Client: The target is the pathogenicity locus protein from unclassified Methanomassiliicoccales, possibly one domain of it: MLPTMEQDERESALKELRTIPIVGEKVAEPLYMLGIRSVKELIGRSPEDMYGELRTMKGYYVEPCILNQLKVAVSMAAKMK

The starting nanobody is: QVQLVESGGGLVQAGGSLRLSCAASGRTFSDNNMGWFRQAPGKEREFVAVVSWDGSETDYAHSVKGRFTISRDNAKNTVYLQMNSLKPEDTAVYYCAVLIRLGPFFSKAYWGQGTQVTVSS

Predicted starting complex, target first:
Amino acid sequence: MLPTMEQDERESALKELRTIPIVGEKVAEPLYMLGIRSVKELIGRSPEDMYGELRTMKGYYVEPCILNQLKVAVSMAAKMK
Amino acid sequence: QVQLVESGGGLVQAGGSLRLSCAASGRTFSDNNMGWFRQAPGKEREFVAVVSWDGSETDYAHSVKGRFTISRDNAKNTVYLQMNSLKPEDTAVYYCAVLIRLGPFFSKAYWGQGTQVTVSS
């Protein structure tokens, strides 16, 4: 019973995103939903724009506190190069 | 695969009370947190209350704390919102939701169609 390729890709991306120091466990799922699949893809993104995009997703609920976590995530991603 | 049907809305005078019910179908009710949200005309949908899957934990928006009580009856697949001391600013469409936690601040949400609550002064 092999997982689907989409689930393998999802779990691999989430595993990497969770490695972001301090906030990885908190932001991995939101980042994945934004289409981000690796820490490298987070470099240069605007936390405010990402939060705004998340709030437009009708099938999801995101708490305002996530904005600060996204700010930390972008900062940490730039340092992980 | 989840259907949520809200009921109990209506017109009430300020200071009055209403009890909203949300009947859910499918297996996902008893495995998941349930919440109430509301949306007033021209405003974004806002969080009102949440109850954990086993009923052991609840949380509320500051604006309703002490006046509203969320509860659930897993045997009936139903979540309730008891609204006391209603104010005109509580006027909104109230939505029941199944919340599947994806992270500390992020959930997948399945919404009901909503029930109107109107509080007259």
């Amino acid at each position: 019973m092999l997982p689907t390729m989409e689930q393998d890709e999802r779990e691999s991306a989430l595993k990497e995103l969770r490695t972001i120091p301090i906030v990885g466990e908190k932001v991995a799922e939101p980042l994945y939903m934004l289409g981000i699949r690796s820490v490298k893809e987070l470099i240069g993104r605007s936390p405010e724009d990402m939060y705004g995009e998340l709030r437009t997703m009708k099938g999801y609920y995101v708490e305002p506190c996530i904005l600060n976590q996204l700010k930390v995530a972008v900062s940490m991603a730039a340092k992980m190069k | 695969q989840v259907q949520l049907v809200e009921s109990g809305g209506g017109l009430v005078q300020a200071g009055g009370s209403l009890r909203l019910s949300c009947a859910a179908s499918g297996r996902t009710f008893s495995d998941n947190n349930m919440g109430w949200f509301r949306q007033a005309p021209g405003k974004e949908r806002e969080f009102v209350a949440v109850v954990s899957w086993d009923g052991s934990e609840t949380d509320y928006a500051h604006s309703v704390k002490g006046r509203f009580t969320i509860s659930r009856d897993n045997a009936k697949n139903t979540v309730y919102l008891q609204m006391n001391s209603l104010k005109p600013e509580d006027t909104a469409v109230y939505y029941c939701a199944v919340l599947i936690r994806l992270g500390p601040f992020f959930s997948k949400a399945y919404w009901g169609q909503g029930t109107q609550v109107t509080v007259s002064s």

Consultant: All structures and changes in binding discussed here are computed, not measured.

Client: Numbering each chain sequentially, what do P104I and F105V do in the binder's CDR3?

Consultant: P104 rests against target K26. F105 lies against target E63, C65, I66 and Q69, with a backbone hydrogen bond to E63. The pair is predicted to bind far worse, with no reliable pose. Two beta-branched residues may strain this turn.

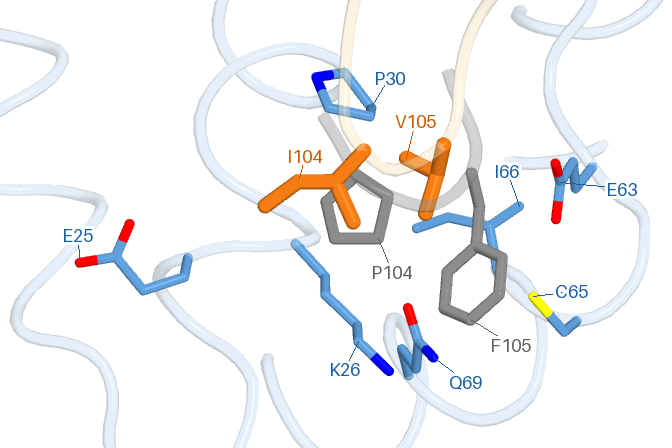
P104I and F105V near target K26, E63 and I66, with old side chains gray, new ones orange and target residues blue. Only one of the repeated predictions is pictured each time, with dashes for its possible hydrogen bonds; only those that persist from model to model count as bonds in the text.

Client: What about W53K with A109L?

Consultant: W53, in CDR2, has no lasting contact. A109, in CDR3, touches target Y60 and hydrogen-bonds to G59 through the backbone. Predicted binding is about the same. L109 adds packing on G59 and Y61, but losses elsewhere may offset that, including binder E44's salt bridge to target R55. The parent stays.

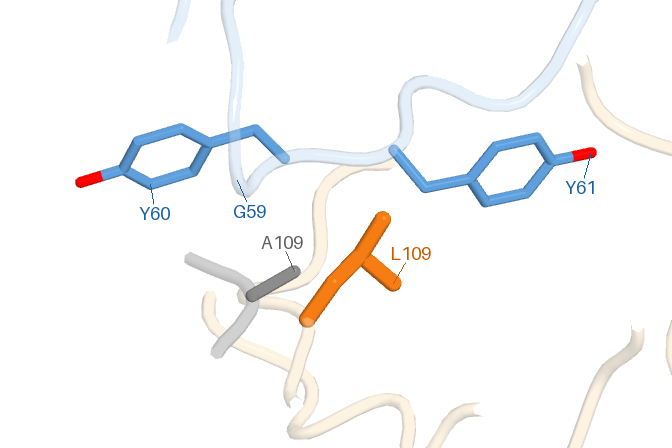
A109L beside target G59, Y60 and Y61.

Client: And F105Y with K108Y?

Consultant: F105 covers the target patch around I66, while K108 leans on target Y60. This variant is predicted to bind far worse. It has no dependable pose, so contacts cannot say which tyrosine is responsible.

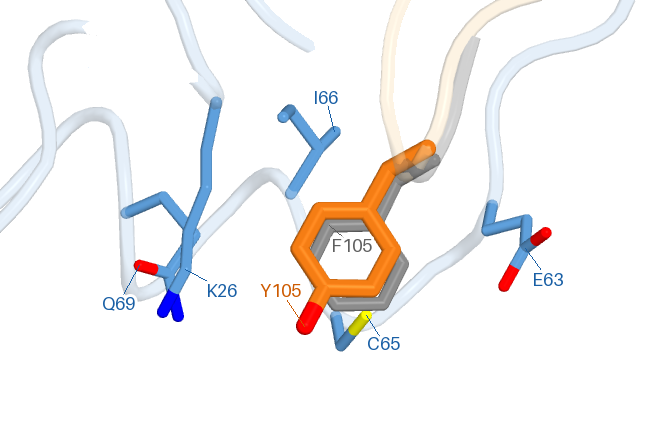
F105Y near target E63, C65, I66 and Q69.

Client: How do F106Y and A109T fare?

Consultant: F106 sits among target E29, P30, M33, L54, Y60 and V62, and A109 meets G59 and Y60. They are predicted to bind worse, with the placement uncertain. A hydroxyl may be costly in that largely nonpolar pocket, though threonine could also contribute.

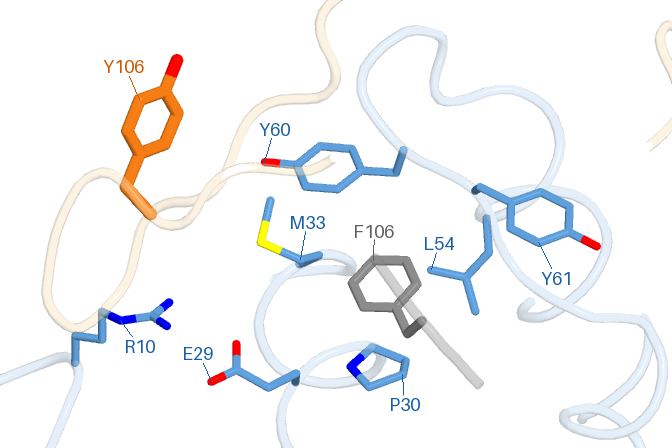
F106Y laid onto the earlier design's pose, near target P30, M33, L54 and Y60.

Client: Suppose we take G103A and F105G.

Consultant: G103 has no steady partner, and F105 spans target E63, C65, I66 and Q69. The design is predicted to bind better and becomes the parent. G105 keeps just the backbone bond to E63, and A103 takes over from binder L102 against target E29. The ring is evidently dispensable, and moving the glycine may ease the turn.

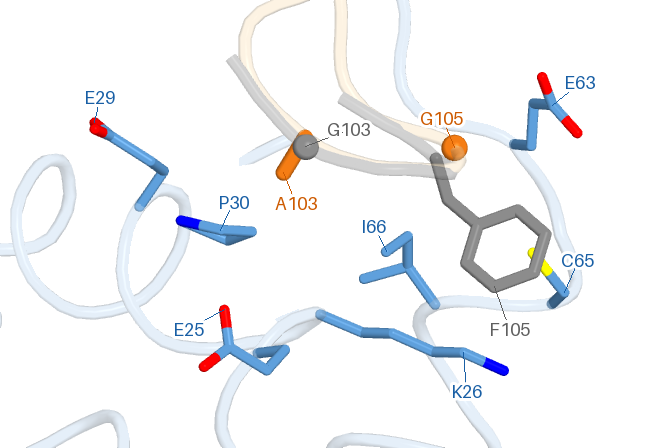
G103A and F105G near target E29, E63 and I66.

Client: What follows from P104L, G105V and S107G?

Consultant: P104 touches target K26, while G105 and S107 make backbone bonds to target E63 and Y61. The trio is predicted to bind far worse, and no convincing pose emerges. All three alter backbone preferences, which could disrupt that pairing.

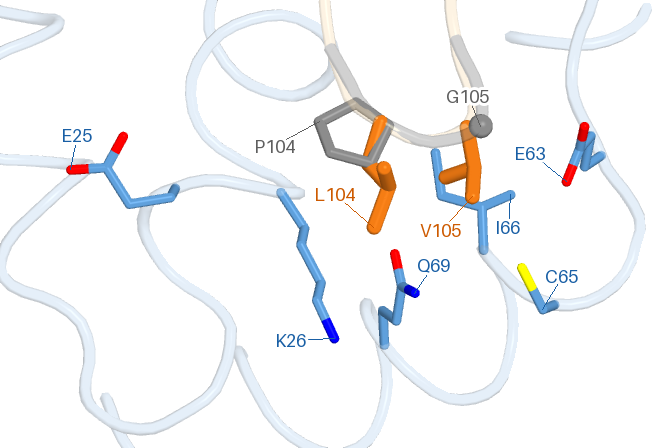
P104L and G105V near target K26, E63 and I66.

Client: And S56G with F106L?

Consultant: S56, in CDR2, makes no stable contact, and F106 occupies the target's M33 pocket. Together they are predicted to bind better, so both carry forward. L106 retains E29, P30, M33 and Y60 but gives up L54 and V62, while binder A103 loosens from E29. Leucine may fit more comfortably, although S56G could act indirectly.

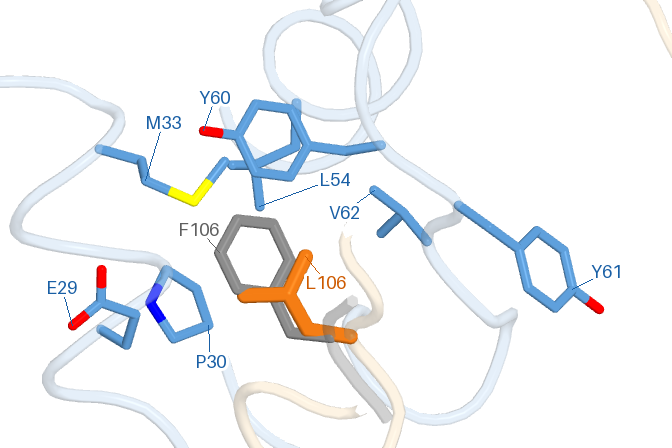
F106L among target E29, P30, M33 and Y60.

Client: What happens with L102M, L106I and S107R?

Consultant: L102 packs against target Y60, L106 sits in the pocket, and S107 pairs with Y61. This combination is predicted to bind far worse. That is despite a salt bridge from R107 to target E63. M102 only grazes Y60, and I106 trades E29 for V62, so altered packing may outweigh the charge pair.

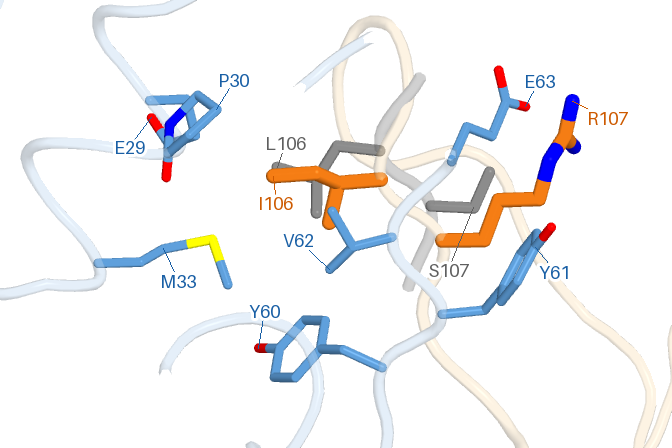
L106I and S107R near target M33, Y60 and E63.

Client: How about A103P and S107Y?

Consultant: A103 brushes target K26 and E29, and S107 holds Y61's backbone. The variant is predicted to bind far worse, without a trustworthy pose. Consecutive prolines might distort the loop, or tyrosine might crowd the paired strands.

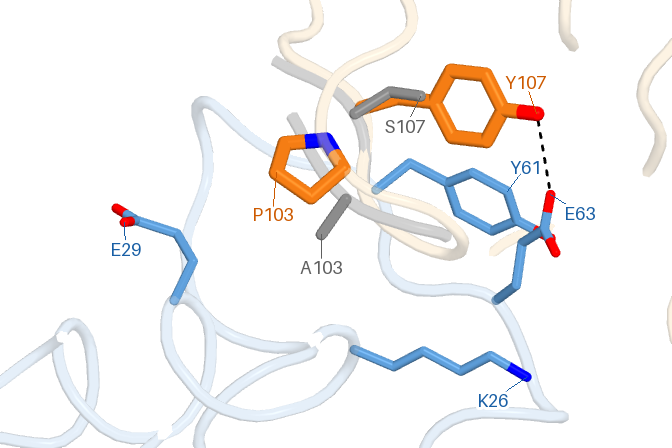
A103P and S107Y near target K26, E29, Y61 and E63.

Client: What about P104S with L106F?

Consultant: P104 meets target K26, and L106 contacts E29, P30, M33 and Y60. They are predicted to bind worse. F106 regains L54 and V62, but S104 only skims K26, I66 and Q69. Losing proline's rigidity may matter, and wider pocket contact does not rescue the pair.

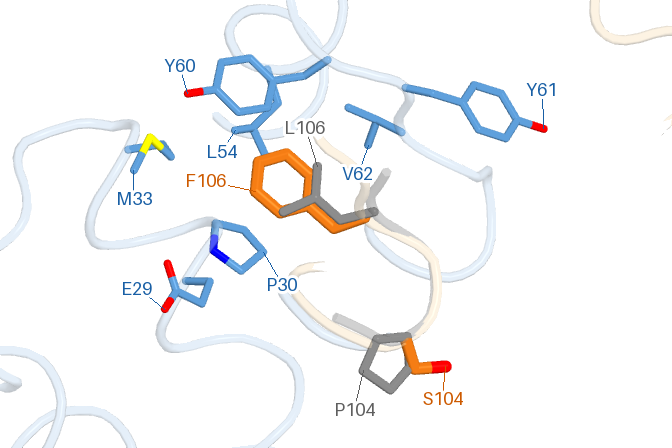
P104S and L106F, with target P30, M33, L54 and V62.

Client: And G105R with A109M?

Consultant: G105 and A109 bond to the backbones of target E63 and G59, and A109 also touches Y60. This round's design is predicted to bind far worse. No reliable pose explains it, though losing glycine's freedom in the turn is plausible.

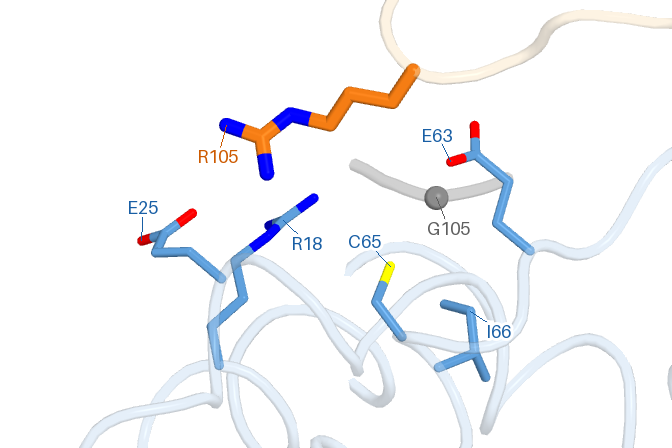
G105R laid onto the earlier design's pose, near target E25, E63 and I66.

Client: What do L99F and K108F do?

Consultant: These CDR3 residues lie against target Y61 and Y60, respectively. The double replacement is predicted to bind far worse. Both rings keep those partners, so the contacts leave the drop unexplained.

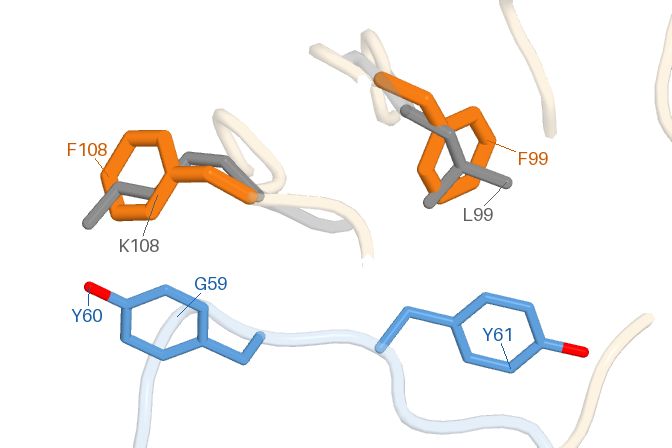
L99F and K108F beside target Y60 and Y61.

Client: Consider N33D, W53K and A109L.

Consultant: N33, in CDR1, and W53 have no persistent contacts, while A109 meets target G59 and Y60. The set is predicted to bind better and becomes the parent. L109 keeps the backbone bond and spreads across G59, Y60 and Y61, though binder F37 leaves Y61. D33 and K53 make no steady contact. W53K with A109L was neutral earlier, so N33D or the changed parent may make the difference.

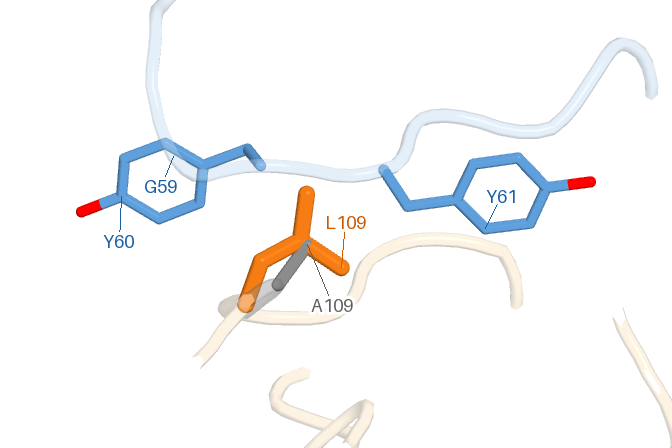
A109L against target G59, Y60 and Y61.

Client: What about A103F with L109A?

Consultant: A103 lightly touches target K26, E29 and P30, and L109 covers G59 through Y61. The pair is predicted to bind far worse. A109 loses both tyrosines. F103 reaches E29, but binder P104 leaves K26 and L106 leaves E29, suggesting that the ring displaces the loop.

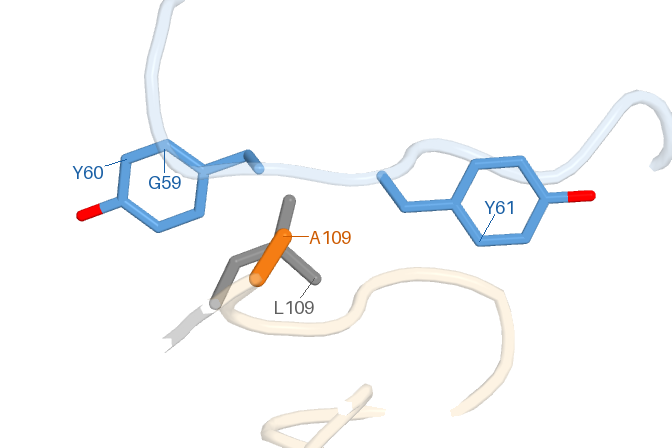
L109A beside target G59, Y60 and Y61.

Client: And S107G with L109P?

Consultant: S107 and L109 pair with the backbones of target Y61 and G59. The result is predicted to bind far worse, with no credible pose. Proline lacks the amide hydrogen used in strand pairing, and glycine may loosen the strand.

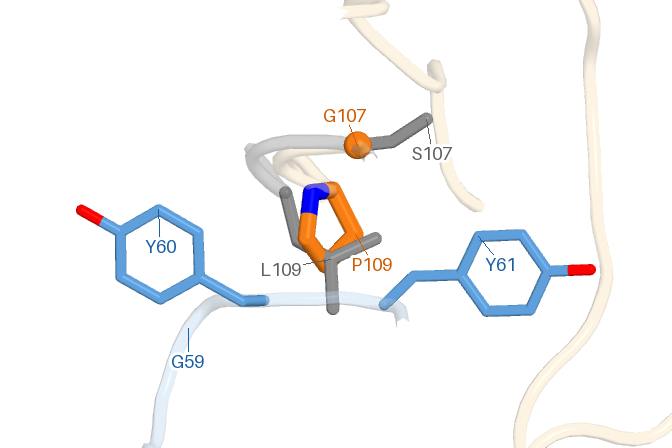
S107G and L109P along target G59, Y60 and Y61.

Client: How do L102Y, S107D and L109Q fare?

Consultant: L102 and L109 both contact target Y60, and S107 bonds to Y61. They are predicted to bind far worse. The pose is unresolved, but more polar side chains may suit this aromatic surface poorly.

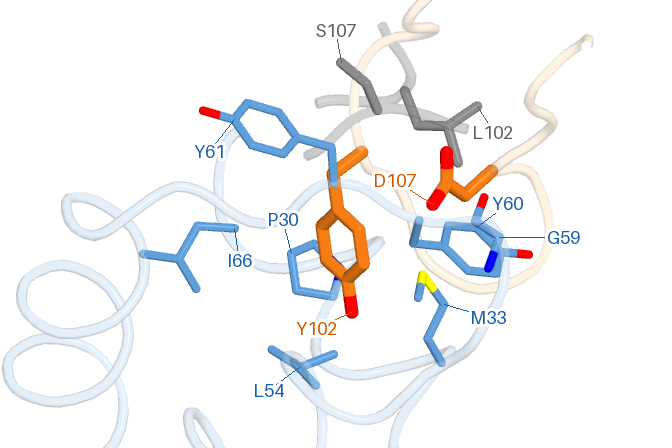
L102Y and S107D laid onto the earlier design's pose, near target Y60 and Y61.

Client: And L102Q with S107D?

Consultant: Again the parent's L102 rests on target Y60 and its S107 pairs with Y61. This variant is predicted to bind far worse. Q102 scarcely reaches Y60, and D107 keeps the backbone bond but sits near the negative E63. Lost packing and repulsion probably both contribute.

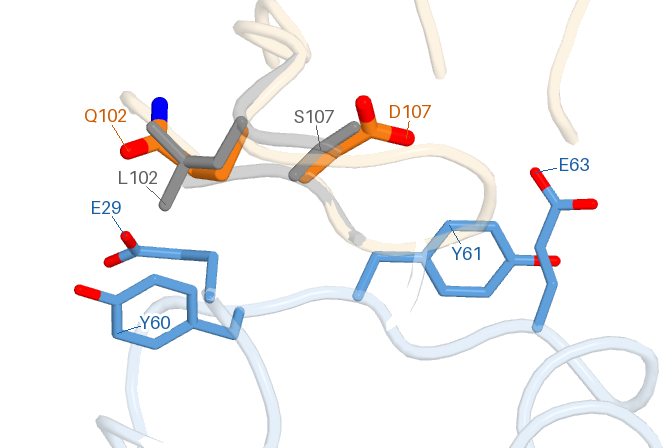
L102Q and S107D near target Y60, Y61 and E63.

Client: Which design is best overall?

Consultant: The one carrying N33D, W53K, S56G, G103A, F105G, F106L and A109L: QVQLVESGGGLVQAGGSLRLSCAASGRTFSDNDMGWFRQAPGKEREFVAVVSKDGGETDYAHSVKGRFTISRDNAKNTVYLQMNSLKPEDTAVYYCAVLIRLAPGLSKLYWGQGTQVTVSS

It is predicted to bind far better than the start, with moderate confidence in the interface.

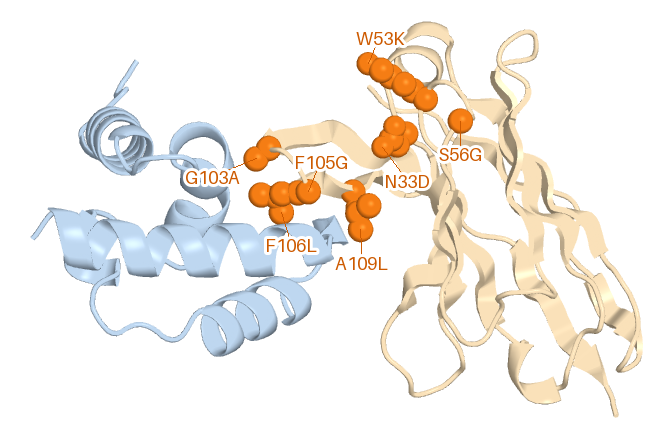
The final complex, with the target pale blue, the binder pale orange and side chains that differ from the start as orange spheres.

Client: What does this target want from a binder?

Consultant: The predictions favor a CDR3 whose positions 105, 107 and 109 pair by backbone with target E63, Y61 and G59. They favor a turn of alanine, proline and glycine at 103 to 105, leucine at 106 in the M33 pocket, and serine at 107. Binder L102, K108 and L109 cover target Y60, while F47, L99 and L109 meet Y61, and E44 forms a salt bridge with target K58.

They disfavor polar substitutes for the leucines, new rings at 99, 103, 107 or 108, proline in the paired strand, and an acid near target E63. Since replacements always came in groups, each single-position preference remains an inference.